Q: What is the target, and where is its site?

A: It is an MntA family adenylyltransferase, the antitoxin of a type VII toxin-antitoxin system from Paenibacillus. The site is an acid-rich surface of helices, strands and loops, with exposed hydrophobic side chains.

Q: The target sequence is MLLDPSIRQHFMRTASEHRNVRRVFLFGSRAKGDADERSDIDLAVEAPEADEREWLEIMHQLEDFETLLAMDIIRLDEASSSLREVIYKEGQIVYEQPKGETKPDELRQRDHAVKGSD

The starting 64-residue minibinder is MSEEERLWEVLLEMYRMYMRIRRENLGYSAFFRMVRFFLYEYPEFGDAIAKFGYRLYRRLRRYQ

Co-folded model of the target and the binder:
């Protein structure tokens, strides 16, 4: 994939700070090798359990990098089935949440929304 | 509430409106009316609203 290491590290660090981010994909021309250094950066973020506020924070923090490149950040869970298929086939994983980092029952927002977290 | 938190609440409301416009296929005219509404209602946050509106516009095109 064609992605500057500093930007890649920024995405990985930002994603790791959000337990609800499961995976981040690079897709589009940079993932396929059809890009140059000036191509847009297309990210798809898998965060099905993030609420709207956390999702807004994730997008903002990912975009908070000093660059002239345009970033298009989409939420994988909201993408059309055809777009998801393209991302799964042609995308490349930039970040994947380590298994076991979060214990489901202990780290769920139990006090906050035990039964009403929808 | 801090001014930063107020801004985040405004952007969250804007995001909710965007989501409805997208999910219900209300079109670009509805989207730009929404952006203008937020610019009018929250002039103190106009720069942030314009920037976020442009980012949402790009995403709306991607989902179309």

How are edits to this binder judged?

A: Each round is compared with the incumbent, the best design so far. All structures and binding outcomes are computer predictions, not measurements.

Q: What do Trp8Phe and Arg59Leu do?

A: In the binder's first helix, Trp8 rests on target Leu56, Glu57 and His60. In its third, Arg59 pairs with target Glu63 and hydrogen-bonds to the target's Ile73 backbone. Predicted binding is much stronger, and both edits are kept. Phe8 lies against target Arg53, Leu56 and Glu57, while Leu59 only grazes the surface. Binder Leu12 now reaches target Leu56, so smaller side chains may let the helices settle better.

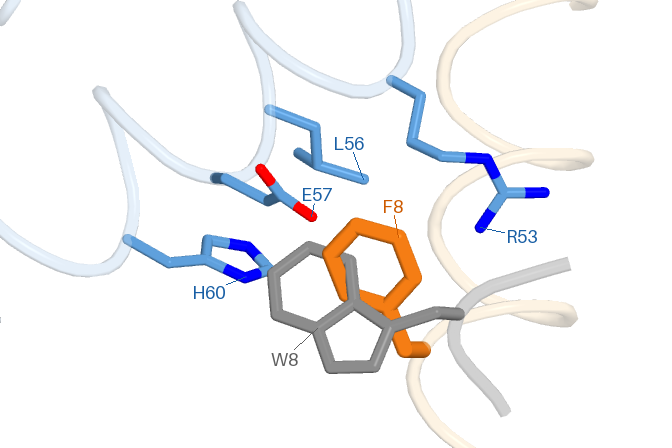
Trp8Phe beside target Arg53, Leu56, Glu57 and His60, with the old side chain gray, the new orange and target residues blue. Only one of the repeated predictions is pictured each time, with dashes for its possible hydrogen bonds; the text counts only contacts that most of the models share.

Q: And Glu9Ala?

A: Glu9 forms a salt bridge with target Arg53. Predicted binding is weaker, so the incumbent stays. Ala9 makes no lasting contact, suggesting the charge pair matters.

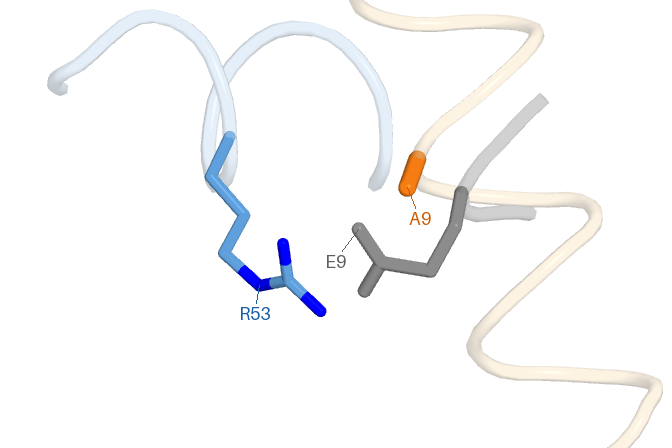
Glu9Ala beside target Arg53.

Q: What about Phe8Trp, Ser29Arg and Leu59Arg?

A: Phe8 and Leu59 sit as just described, and Ser29, in the second helix, has no steady partner. The combination is predicted to be very damaging and is dropped. No reliable pose emerges. It undoes the first round, but Ser29Arg may contribute too.

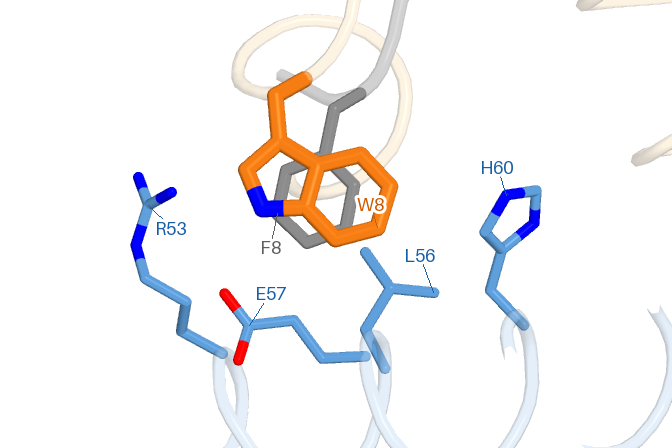
Phe8Trp with target Arg53, Leu56, Glu57 and His60.

Q: Arg22Gln, Arg55Tyr and Arg58Glu?

A: These arginines pair, respectively, with target Glu78, with Glu63, and with Asp40 and Asp72. Predicted binding is far weaker, and the incumbent stands. The placement is uncertain, but removing positive charges and adding a negative one probably suits this acidic surface poorly.

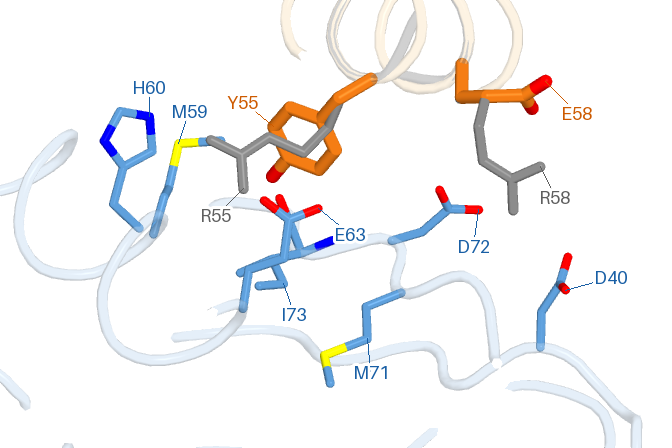
Arg55Tyr and Arg58Glu overlaid on the earlier pose, near target Asp40, Glu63 and Asp72.

Q: How do Phe8Tyr, Arg22His and Phe52Leu fare?

A: Both phenylalanines touch target Leu56, and Arg22 pairs with target Glu78. The set is predicted to be severely damaging and is discarded. Without a dependable pose, no single cause can be identified.

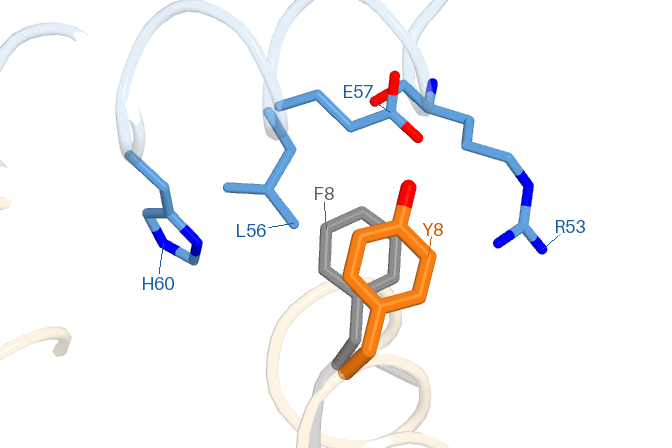
Phe8Tyr overlaid on the earlier pose, near target Arg53, Leu56 and Glu57.

Q: Glu9Asp with Tyr15Leu?

A: Glu9 pairs with target Arg53, while Tyr15 packs against and hydrogen-bonds to target Trp55. Predicted binding is much weaker, so neither is kept. The arrangement is unresolved, though aspartate has less reach and leucine lacks both ring and hydroxyl.

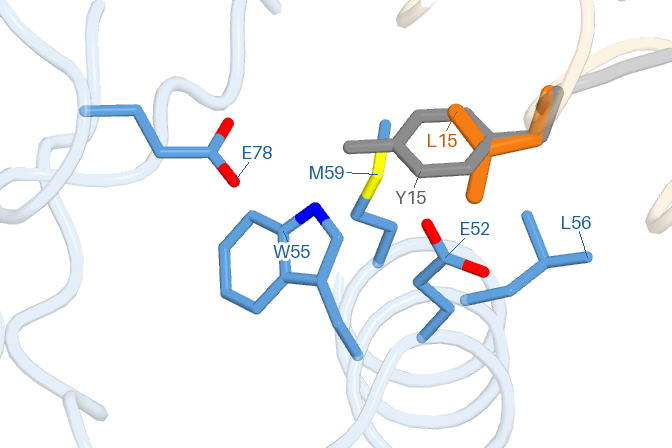
Tyr15Leu overlaid on the earlier pose, near target Trp55, Leu56 and Met59.

Q: What happens with Phe8Arg, Glu9Arg and Phe52Ile?

A: The phenylalanines flank target Leu56, and Glu9 holds target Arg53. These edits are predicted to be highly damaging and are rejected. No convincing complex forms, perhaps because the new arginines repel target Arg53.

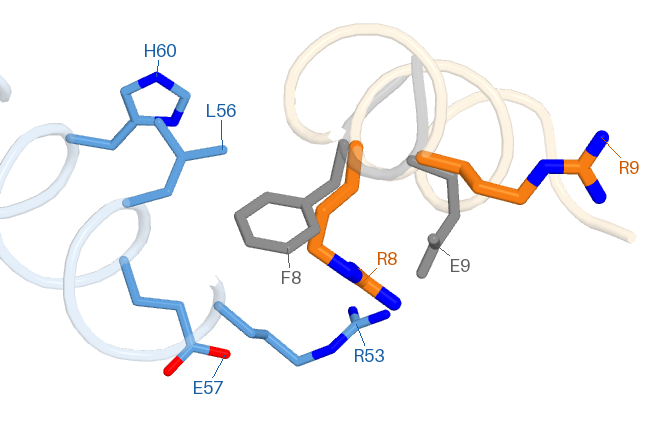
Phe8Arg and Glu9Arg overlaid on the earlier pose, near target Arg53, Leu56 and Glu57.

Q: Met19Pro and Arg55Lys?

A: Met19 leans on target Glu78, and Arg55 engages target Met59, His60 and Glu63. Predicted binding is far weaker, leaving the incumbent in place. Lys55 retains only Glu63, and Pro19 has no steady partner. Proline probably also distorts the first helix.

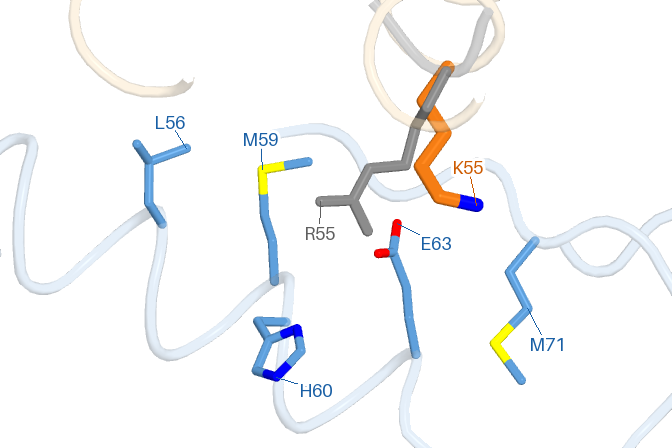
Arg55Lys with target Met59, His60 and Glu63.

Q: What of Phe8His, Met19Arg and Tyr63Arg?

A: Phe8 covers target Leu56 and Met19 touches target Glu78. Tyr63 lies on target Ile74, Glu78 and Ala79 and hydrogen-bonds to the target's Arg75 backbone. The trio is predicted to be very damaging and is dropped. With no trustworthy pose, lost hydrophobic packing is only a possible explanation.

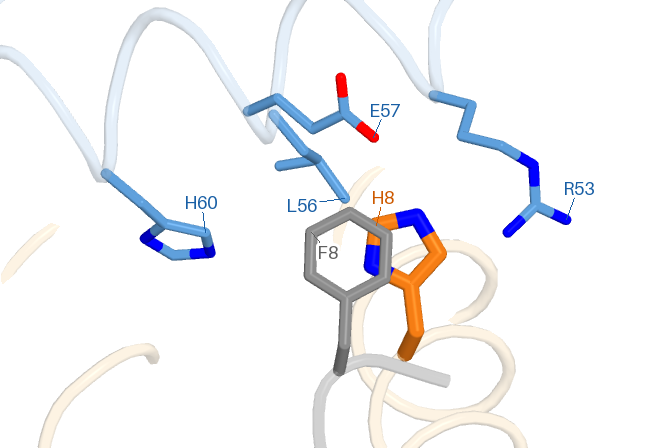
Phe8His with target Arg53, Leu56 and Glu57.

Q: Arg62Ile?

A: Arg62 bridges to target Asp42 and Asp72 and touches target Phe27. Predicted binding is stronger, making this the incumbent. The salt bridges vanish, and both Ile62 and binder Leu59 pack against target Asp72. Compact packing may be worth more here than charge pairs that are costly to strip of water.

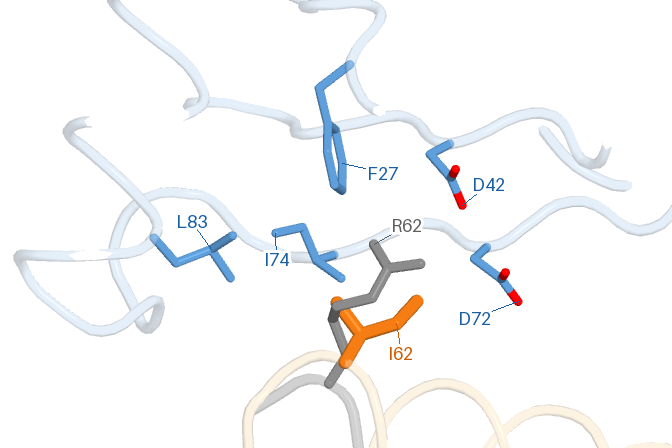
Arg62Ile with target Phe27, Asp42 and Asp72.

Q: Met19Lys with Gly46Ala?

A: Met19 now rests on target Glu52, while Gly46, in the third helix, has no steady contact. The pair is predicted to be advantageous and is carried forward. Lys19 bridges to target Glu52 and Glu78, despite the like charge of target Arg75 nearby. Ala46 stays off the interface but may steady its helix, so either edit could be responsible.

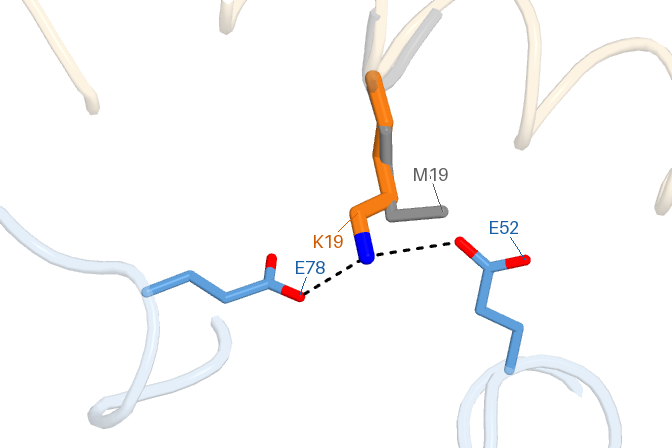
Met19Lys with target Glu52 and Glu78.

Q: Glu9Lys, Leu11Pro and Ile62Val?

A: Glu9 pairs with target Arg53, Leu11 brushes target Leu56 and His60, and Ile62 meets target Asp72. Predicted binding is much weaker, and the incumbent holds. Val62 packs on target Phe27, Asp72 and Ile74, but Lys9 loses the salt bridge and binder Phe8 leaves target Leu56. Charge reversal and a helix-breaking proline are the likelier causes.

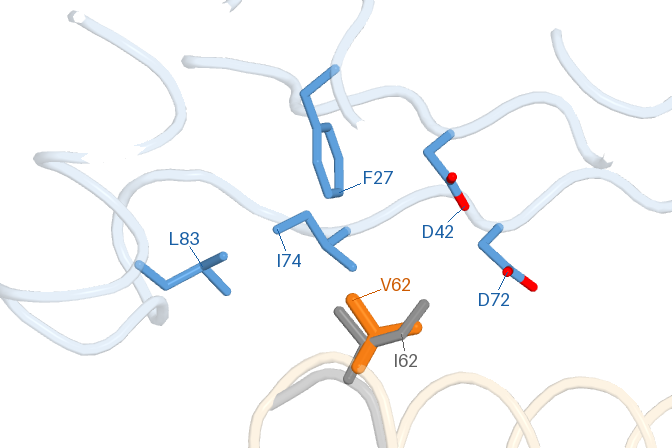
Ile62Val with target Phe27, Asp72 and Ile74.

Q: And Tyr40Arg?

A: Tyr40, in the second helix, has no regular target contact. The edit is predicted to be tolerated, with binding about unchanged, and is not adopted. Arg40 also finds no partner, which probably explains the indifference.

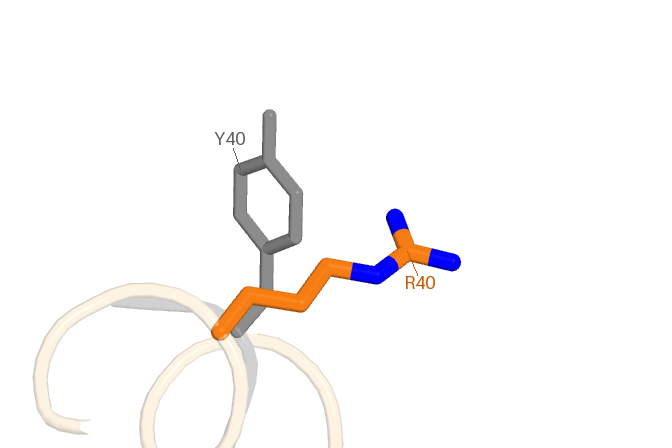
Tyr40Arg, with no target residue close enough to draw.

Q: What do Leu11Tyr, Tyr18Phe and Arg36Ala do?

A: Leu11 skims target Leu56 and His60, and the other two have no steady partners. Predicted binding is stronger, and all three join the incumbent. Tyr11 packs on both those residues, while binder Tyr15 and Arg22 gain hydrogen bonds to target Glu78. The larger ring plausibly fills a gap, though Phe18 and Ala36 could help indirectly.

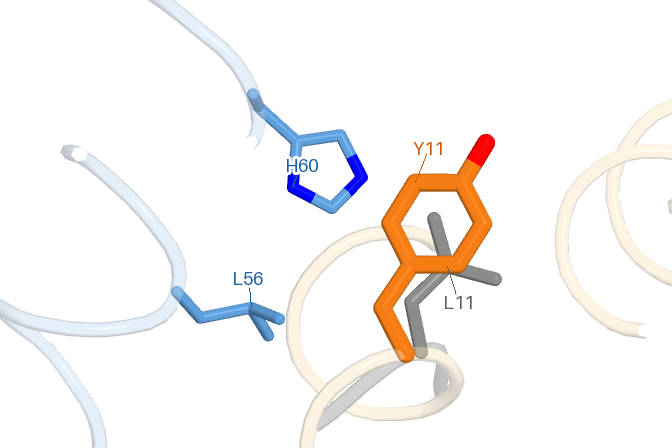
Leu11Tyr with target Leu56 and His60.

Q: Arg58Val and Leu59Ala?

A: Arg58 bridges to target Asp40 and Asp72, and Leu59 lies against target Asp72 and Ile73. Together the edits are predicted to be very damaging, so they are discarded. Val58 still touches Asp72, but Ala59 hardly reaches the target. Lost charge pairing and thinner packing probably both count.

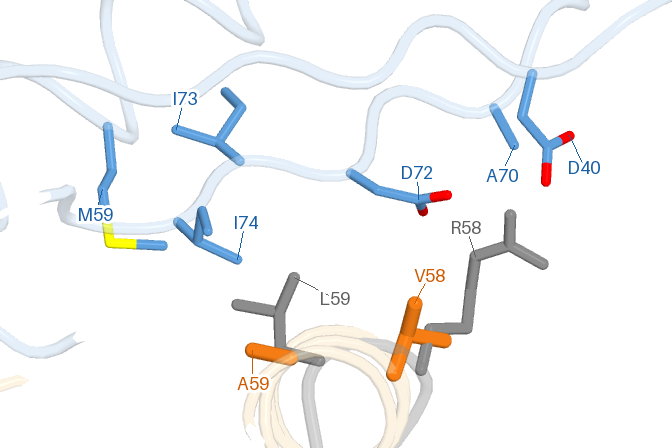
Arg58Val and Leu59Ala with target Asp40, Asp72 and Ile73.

Q: Leu12Asp with Leu59Ala?

A: Leu12 nestles among target Glu52, Arg53 and Leu56, and Leu59 meets target Asp72 and Ile73. Predicted binding is weaker, and neither is kept. Asp12 sits near target Glu52, likely repelling it, and binder Glu9 loses its salt bridge. Ala59 again makes only glancing contact.

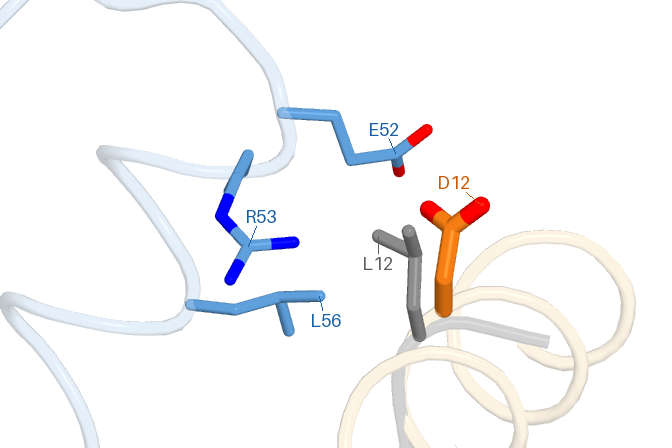
Leu12Asp with target Glu52, Arg53 and Leu56.

Q: Arg16Phe and Arg58Leu?

A: Arg16 pairs with target Glu52, and Arg58 with target Asp40 and Asp72. Predicted binding is far weaker, so the incumbent remains. Phe16 rests on Glu52 and Leu58 grazes Asp72, apparently poor substitutes for the salt bridges.

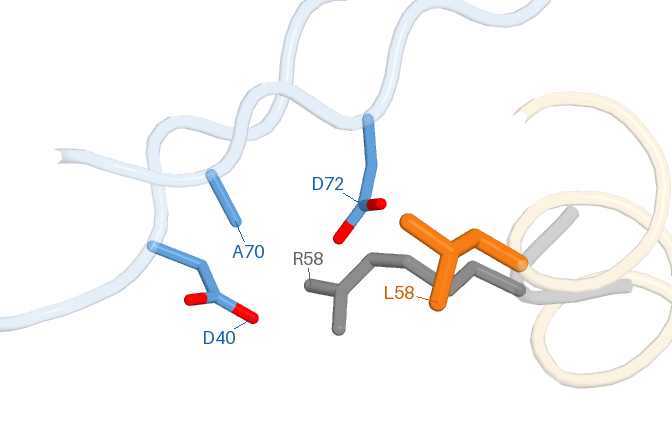
Arg58Leu with target Asp40, Ala70 and Asp72.

Q: Which design is best overall?

A: The one carrying Trp8Phe, Leu11Tyr, Tyr18Phe, Met19Lys, Arg36Ala, Gly46Ala, Arg59Leu and Arg62Ile. Its interface is confidently modelled, and predicted binding is much stronger than at the start.

Its sequence is MSEEERLFEVYLEMYRMFKRIRRENLGYSAFFRMVAFFLYEYPEFADAIAKFGYRLYRLLRIYQ

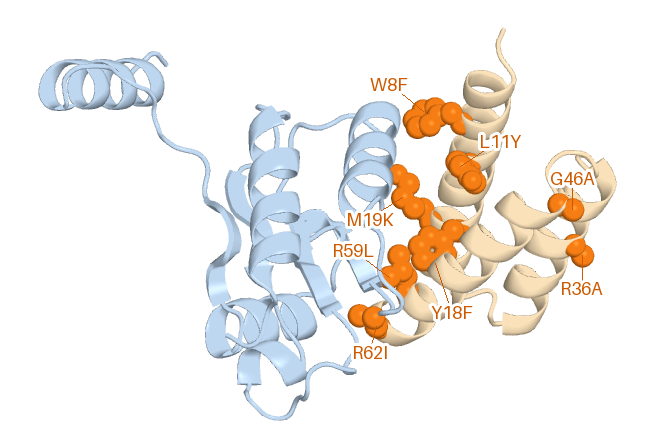
The final complex, with the target pale blue, the binder pale orange and side chains changed from the start as orange spheres.

Q: What does this target want from a binder?

A: The predictions favor hydrophobic cover around target Leu56, supplied by binder Phe8, Tyr11, Leu12, Tyr15 and Phe52. Tyr15 also hydrogen-bonds to target Trp55 and Glu78. Along the target strand from Asp72 to Arg75, they favor aliphatic Leu59 and Ile62 with aromatic Tyr63.

Charges should complement the surface: binder Glu9 for target Arg53, Arg16 and Lys19 for target Glu52, Arg22 for target Glu78, Arg55 for target Glu63, and Arg58 for target Asp40 and Asp72. Not every salt bridge is worth keeping, as binder position 62 shows.

The predictions disfavor prolines in the first helix, acids facing acids, and losing the charge at binder position 9 or 58. Apart from Glu9Ala and Arg62Ile, these lessons rest on contacts and combined edits, so each residue's share is uncertain.